The target is L-fuculose phosphate aldolase (FucA) from Pseudomonadota.

Target sequence: MTQDTTATRQSIIDGCLWMERVGLNQGTSGNISVRVESGLLITPSAVPYAKMTPAMICKIPLHGPPAADQQPSTEWQFHQSVLQARPDVDAVVHAHPANATAIAIQRRSIAAVHYMVAAFGGSNVPCTGYALFGSDALSVMVADAVKHRHGCLLANHGALTVGDTLDRALWRMQELENLARVMLLAEQSGTPVILSDADIAETLASFQGYGVRNTDP

Starting minibinder sequence: SIFDDFKDLLMDLHDEFGERFYEPTRRYVLMLRRYRRGDNPEEDRRELLEFIAAILEEYPDEVAEVLRSQ

Folding the sequences together gives this model.
Amino acid sequence: MTQDTTATRQSIIDGCLWMERVGLNQGTSGNISVRVESGLLITPSAVPYAKMTPAMICKIPLHGPPAADQQPSTEWQFHQSVLQARPDVDAVVHAHPANATAIAIQRRSIAAVHYMVAAFGGSNVPCTGYALFGSDALSVMVADAVKHRHGCLLANHGALTVGDTLDRALWRMQELENLARVMLLAEQSGTPVILSDADIAETLASFQGYGVRNTDP
Amino acid sequence: SIFDDFKDLLMDLHDEFGERFYEPTRRYVLMLRRYRRGDNPEEDRRELLEFIAAILEEYPDEVAEVLRSQ
Repeated sequence: MTQDTTATRQSIIDGCLWMERVGLNQGTSGNISVRVESGLLITPSAVPYAKMTPAMICKIPLHGPPAADQQPSTEWQFHQSVLQARPDVDAVVHAHPANATAIAIQRRSIAAVHYMVAAFGGSNVPCTGYALFGSDALSVMVADAVKHRHGCLLANHGALTVGDTLDRALWRMQELENLARVMLLAEQSGTPVILSDADIAETLASFQGYGVRNTDP
Repeated sequence: SIFDDFKDLLMDLHDEFGERFYEPTRRYVLMLRRYRRGDNPEEDRRELLEFIAAILEEYPDEVAEVLRSQ
């Protein structure tokens, strides 16, 4: 069980800084949450990553609204909904990476253009419909999209990934953006050849064969 | 692994039957992580197997339902 400590809070901040450094997000538009014993830790609203401190990280319950003295990300609802829907997930990462967002603007999924799509638990990375940021409707759609996937696109908005650790959720955000970039590049020169569900199932089985010694999904 | 397969079963039980499987699934996930750290492998493995047996005994109809959909 991950504990609410300064080190845990700092790991969230370090994740935000890393995403900005590698171009997955900018400024205050992304947010990260981590499950802890008494709920979740989540990035605050409207604080630049470079100025964020562990004391500014918010703690909110797993059920119900934040306490009045907490100012979490305006998107706290879909973080909460995802952690409720996925008891096996300990971290949720949301960002606006450019290539993933470009596909999300088209309101389409990331197809099985590369075998690494299987890292998301199936043959695609799904895309939700459009809903206002911070709304109940968006939180429902996001939780549904990640019931059987480890990430999704949010129509006309951005992307979200999950993991059993923060590092794995961050790794998936980078992989999601890499897949999005490769798909857009391949589409510039023709119709991509999409891997079958059987090809992806074979890849998933191969990942599970490494489960105990290699935990890569 | 058999332990990952059971995790997936618990996730399917949670998806189909809702909140009553949230806490069992969370508990199992934490037990599995402890086992994989390897500090007490024989005891942790026994606890995992006992937990699996308890779920199969307590929820036989629900488990059968989920397994039929696979």

All structures and binding outcomes here are computed, and none has been checked by experiment.

Problem. Rate the binder mutation Arg36 to Trp as positive, negative or null for predicted affinity.

Solution. Null, most likely. Neither arginine nor tryptophan keeps a steady contact with the target from this spot on helix 2, so the large ring adds nothing evident. The starting design remains the best so far.

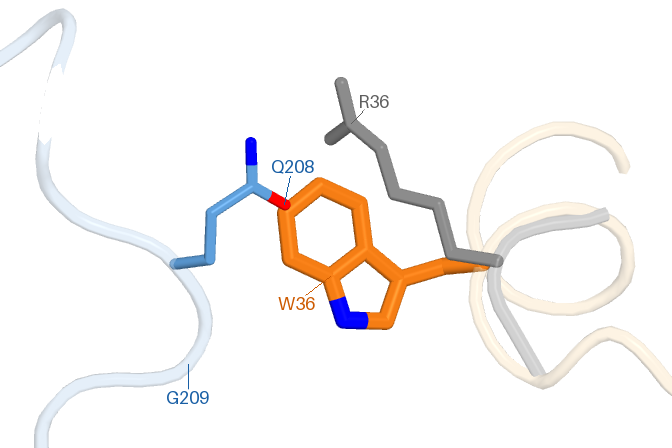
Arg36 to Trp near target Gln208 and Gly209, with the old binder overlaid on the new pose, the old side chain gray, the new one orange and target residues blue. Here and below, any dashes link polar atoms that lie close in one sampled model; only those that persist from model to model count as bonds in the text.

Problem. What is the predicted verdict on Asp15 to Ser, Tyr22 to His and Arg26 to Gln together?

Solution. Severely detrimental, and the mutant cannot be placed reliably on the target. In the starting design, Asp15 on helix 1 only grazes target Lys147 and His148. On helix 2, Tyr22 hydrogen-bonds to target Arg35 and rests against Leu62, Gln84 and Pro87, while Arg26 forms a salt bridge with target Asp90. Shorter side chains could forfeit these contacts, but no one mutation can be blamed. All are dropped.

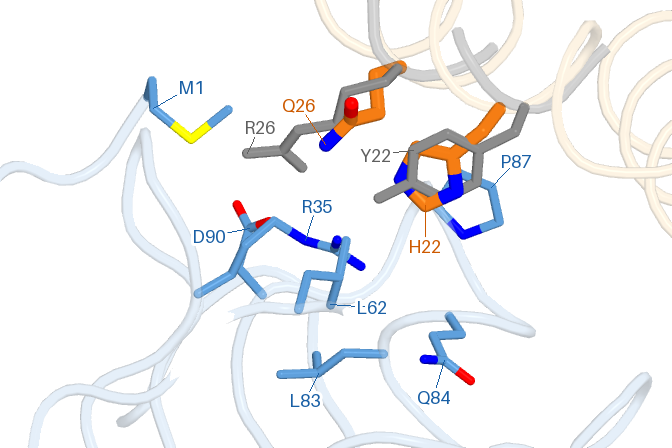
Tyr22 to His and Arg26 to Gln, with target residues including Arg35, Leu62, Pro87 and Asp90.

Problem. Does predicted binding survive Leu30 to Glu intact?

Solution. Yes, essentially intact. Leu30, on helix 2, just brushes target Met1. Glutamate hydrogen-bonds to the Met1 backbone, and binder Arg33 gains a hydrogen bond to the backbone of target Asp164. However, the new negative charge sits near target Asp90, which may offset those gains. Leu30 stays.

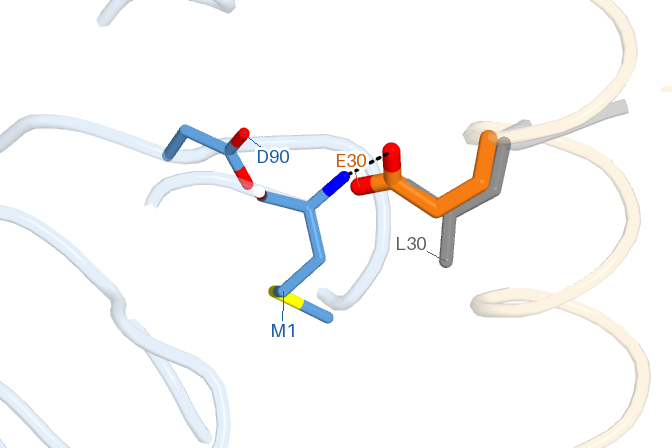
Leu30 to Glu, with target Met1 and Asp90.

Problem. Is the Arg26 to Met mutant predicted to be a weaker binder?

Solution. Yes, far weaker, with no trustworthy bound pose. Besides pairing with target Asp90, Arg26 hydrogen-bonds to the Pro87 backbone and lies against Pro87 and Arg35. Methionine is long and flexible but cannot supply the charge or that hydrogen bond. These interactions apparently outweigh any repulsion from target Arg35, and Arg26 is kept.

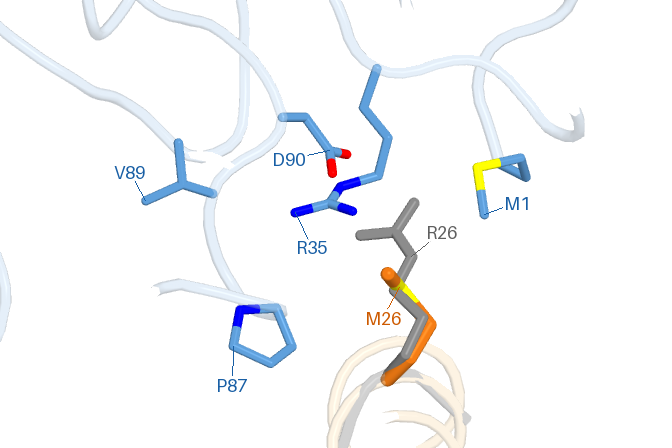
Arg26 to Met, with target Met1, Arg35, Pro87, Val89 and Asp90.

Problem. Determine whether a mutant with Arg26 to Ile, Leu30 to Gln and Arg33 to Val retains, exceeds or falls short of the predicted binding of the best design so far.

Solution. It falls far short, and its placement is uncertain. Arg26 and Arg33 both reach from helix 2 to form salt bridges with target Asp90, which isoleucine and valine cannot do. Losing Arg26 could be enough, so the effect of Gln30, near target Met1, is unknown. Nothing is carried forward.

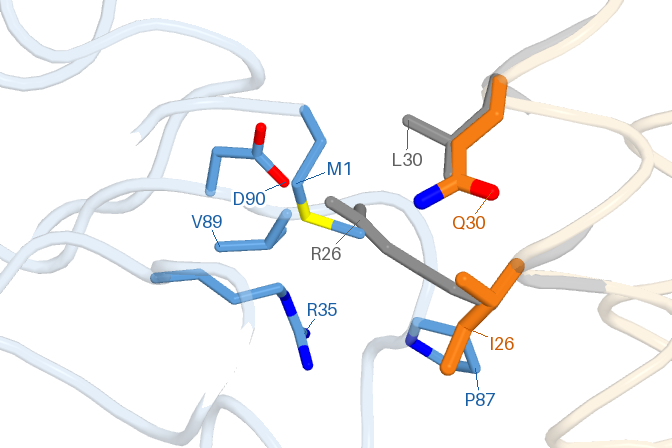
Arg26 to Ile and Leu30 to Gln, overlaid on the earlier pose, with target residues including Met1, Pro87 and Asp90.

Problem. Is Asp39 to Glu positive, negative or null for predicted affinity?

Solution. Probably null. This binder loop position has no lasting contact with the target in either form, and the mutation only lengthens an acidic side chain. Asp39 stays.

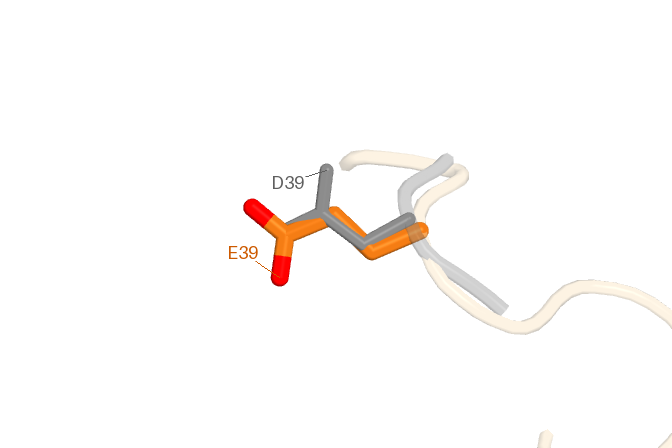
Asp39 to Glu, with no target residue near enough to draw.

Problem. What verdict do the predictions give on Asp8 to Ser, Tyr22 to Lys and Arg33 to Gln?

Solution. Strongly detrimental, leaving no dependable model of the complex. Asp8, on helix 1, has no steady target contact to lose. Lysine removes the ring at position 22 and could bring a positive charge beside target Arg35, while glutamine cannot form Arg33's salt bridge with target Asp90. Either might explain the loss, and the mutant is discarded.

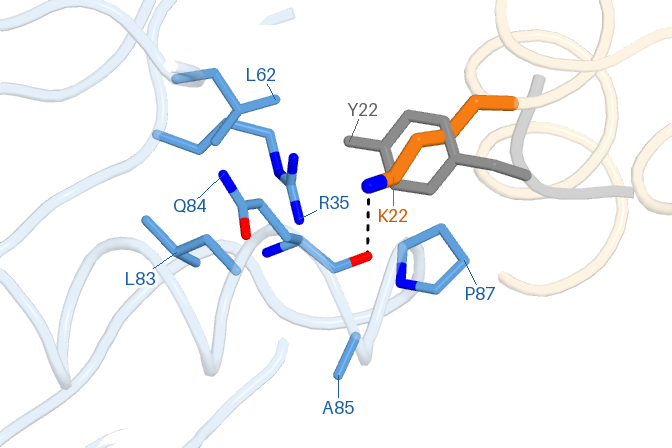
Tyr22 to Lys, with target residues including Arg35, Leu62, Gln84 and Pro87.

Problem. Does modelled binding come through Met11 to Leu, Tyr22 to Phe and Arg33 to Gly intact?

Solution. No, it weakens sharply, and the pose becomes unreliable. Met11, on helix 1, lies along target Arg86, Pro87 and Asp88, where branched leucine may fit differently. Phenylalanine lacks the hydroxyl for Tyr22's hydrogen bond to target Arg35. Glycine removes a salt bridge to target Asp90 and may loosen helix 2. These effects cannot be separated, and none of the mutations is kept.

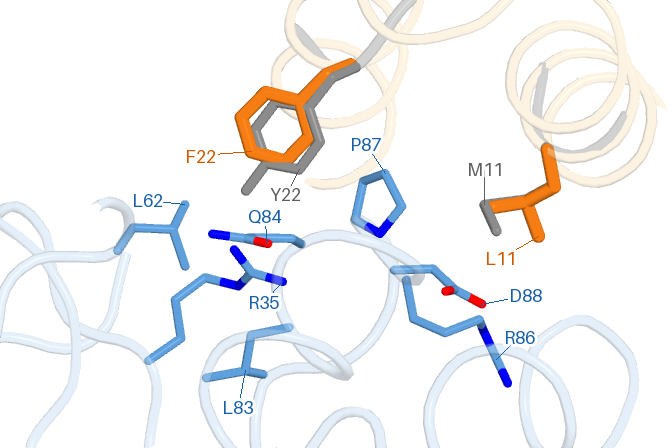
Tyr22 to Phe and Met11 to Leu, overlaid on the earlier pose, with target residues including Arg35, Arg86, Pro87 and Asp88.

Problem. Would Leu30 to Val be expected to make this a weaker binder?

Solution. Not weaker, just about equivalent. Valine, like leucine, only skims target Met1. Binder Tyr22 and Arg33 gain hydrogen bonds to the backbones of target Leu83 and Asp164, respectively, while binder Met11 loses touch with Arg86 and binder His14 with Ala85. Position 30 seems tolerant, and the starting design stands.

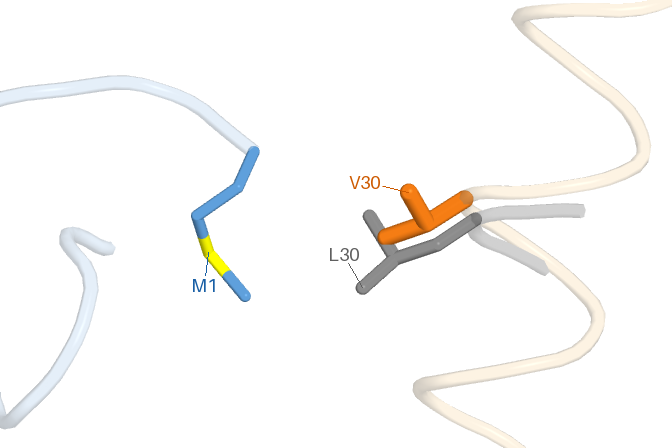
Leu30 to Val, with target Met1.

Problem. Determine whether the His14 to Ser mutant retains, exceeds or falls short of the predicted binding of the best design so far.

Solution. It falls short by a wide margin, with no convincing pose. His14, on helix 1, sits against target Ala85 and Pro87. Serine is probably too small to cover that surface as the ring does. His14 is kept.

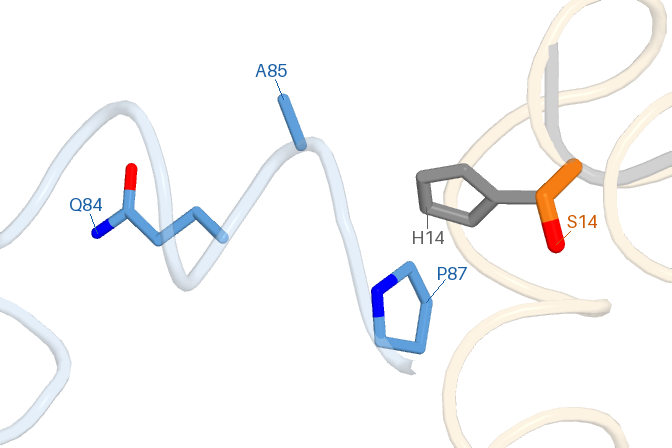
His14 to Ser, overlaid on the earlier pose, with target Gln84, Ala85 and Pro87.

Problem. Rate Asp4 to Arg as positive, negative or null for predicted affinity.

Solution. Positive, most likely. Asp4, early in helix 1, makes no steady target contact. Arginine reaches target Gln208 and forms a salt bridge with Asp216, which binder Arg36 now pairs with too. A longer, positive side chain appears to suit this acidic spot near the end of the target chain. This mutant becomes the best design so far.

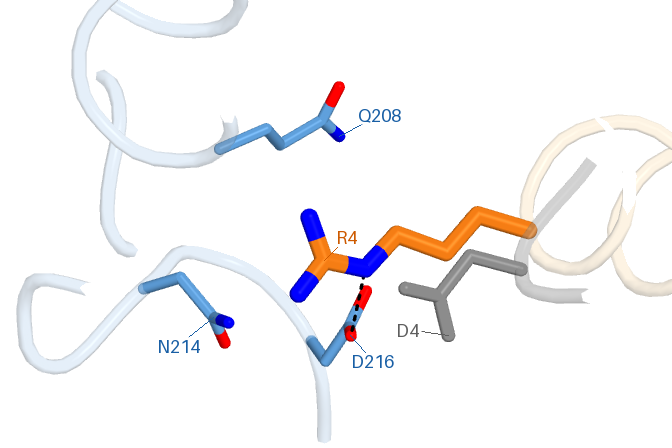
Asp4 to Arg, with target Gln208, Asn214 and Asp216.

Problem. What is the predicted verdict on Arg26 to Leu?

Solution. Heavily detrimental, and no binding mode emerges with confidence. Like methionine, leucine can offer neither the salt bridge to target Asp90 nor the hydrogen bond to the Pro87 backbone. Hydrophobic contact seems a poor substitute, even with binder Arg4 present. Arg26 stays.

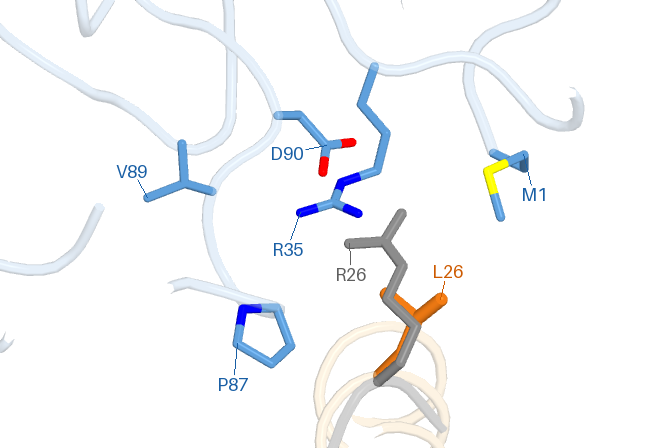
Arg26 to Leu, overlaid on the earlier pose, with target residues including Arg35, Pro87 and Asp90.

Problem. Does predicted binding survive Asp15 to Tyr intact?

Solution. Yes, and it improves. In the best design so far, Asp15 touches target Lys147 and forms a salt bridge with it. Tyrosine gives up that charge pairing but lies against Lys147 and His148 and hydrogen-bonds to the Lys147 backbone. Elsewhere, binder Arg26 gains contact with target Arg35, and binder His14 loses contact with Ala85. The ring's broader coverage plausibly outweighs the salt bridge, and Tyr15 is carried forward alongside Arg4.

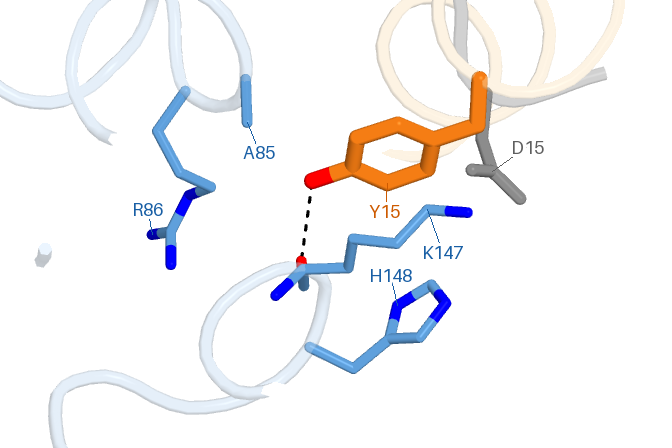
Asp15 to Tyr, with target Ala85, Arg86, Lys147 and His148.

Problem. Do Asp12 to Glu, Tyr22 to Trp and Ile55 to Phe together make a weaker binder in the predictions?

Solution. Not weaker, but stronger. Trp22 trades tyrosine's hydrogen bond with target Arg35 for one with the Gln84 backbone, and rests against Arg35, Leu62 and Pro87. Binder Tyr15 gains a hydrogen bond to the target Ala85 backbone, while binder Arg26 no longer leans on Arg35. Position 12, on helix 1, only grazes target His148 before and after, and position 55, on helix 3, has no steady target contact. Trp22 is a plausible source of the gain, but no mutant isolates it. All three mutations are carried forward.

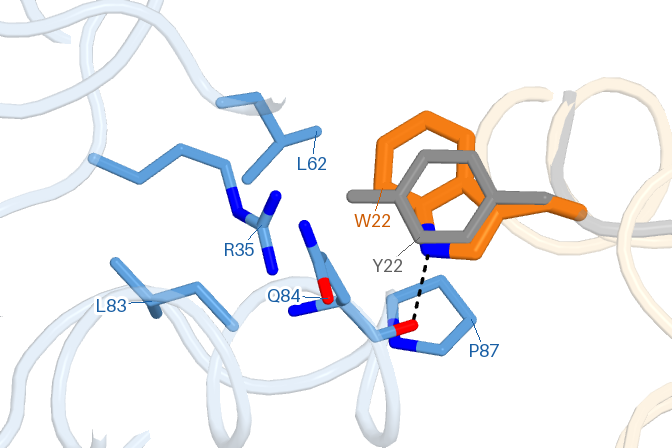
Tyr22 to Trp, with target Arg35, Leu62, Leu83, Gln84 and Pro87.

Problem. Determine whether the Arg33 to Val mutant retains, exceeds or falls short of the predicted binding of the best design so far.

Solution. It falls far short and cannot be positioned with confidence. Arg33 forms a salt bridge with target Asp90 and hydrogen-bonds to the Asp88 backbone. Short, nonpolar valine can do neither, which suggests that Arg26 alone cannot hold this patch. Arg33 is kept.

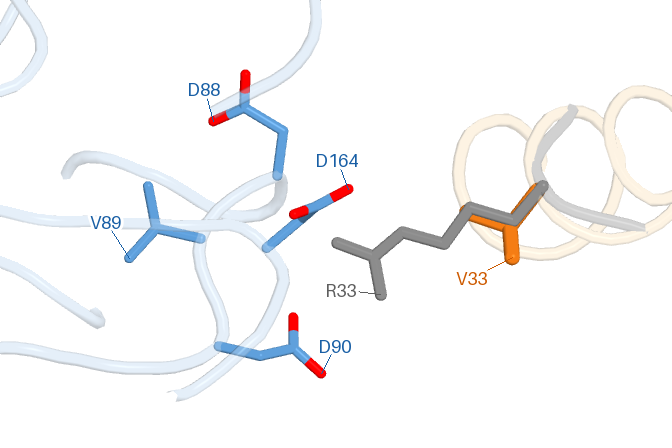
Arg33 to Val, overlaid on the earlier pose, with target Asp88, Val89, Asp90 and Asp164.

The best design overall carries Asp4 to Arg, Asp12 to Glu, Asp15 to Tyr, Tyr22 to Trp and Ile55 to Phe. It is predicted to bind far better than the starting design, with a confidently modelled interface.

Final sequence: SIFRDFKDLLMELHYEFGERFWEPTRRYVLMLRRYRRGDNPEEDRRELLEFIAAFLEEYPDEVAEVLRSQ

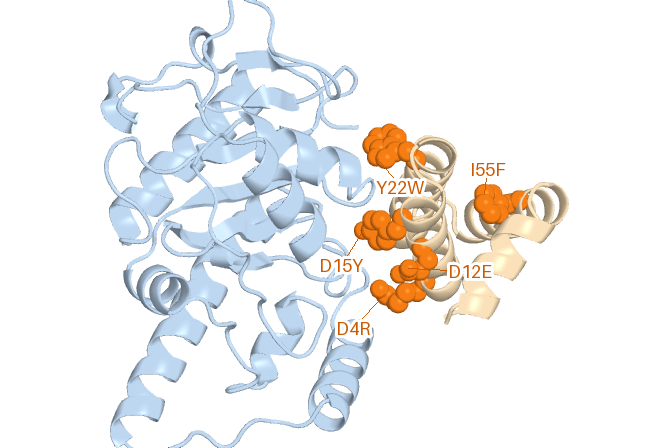
The final complex, with the target pale blue, the binder pale orange and side chains that differ from the start as orange spheres.

The predictions favor a binder whose first two helices surround the target loop at Pro87. Binder Met11, His14, Trp22, Thr25 and Arg26 all touch that proline, while binder Lys7 pairs with target Asp88 and binder Val29 lies against it. Arginines at binder positions 26 and 33, both facing target Asp90, and histidine at 14 have the clearest support, since replacing any one alone causes a large predicted loss.

The predictions also favor arginine at binder position 4, joining Arg36 at target Asp216, and tyrosine at 15, against target Lys147 and His148. Position 22 appears to suit a large aromatic side chain that can hydrogen-bond, although it was only ever changed alongside other positions. The mutations to avoid are those that remove the charge at 26 or 33 or shrink the side chain at 14, while the single mutations tried at 30, 36 and 39 make little predicted difference.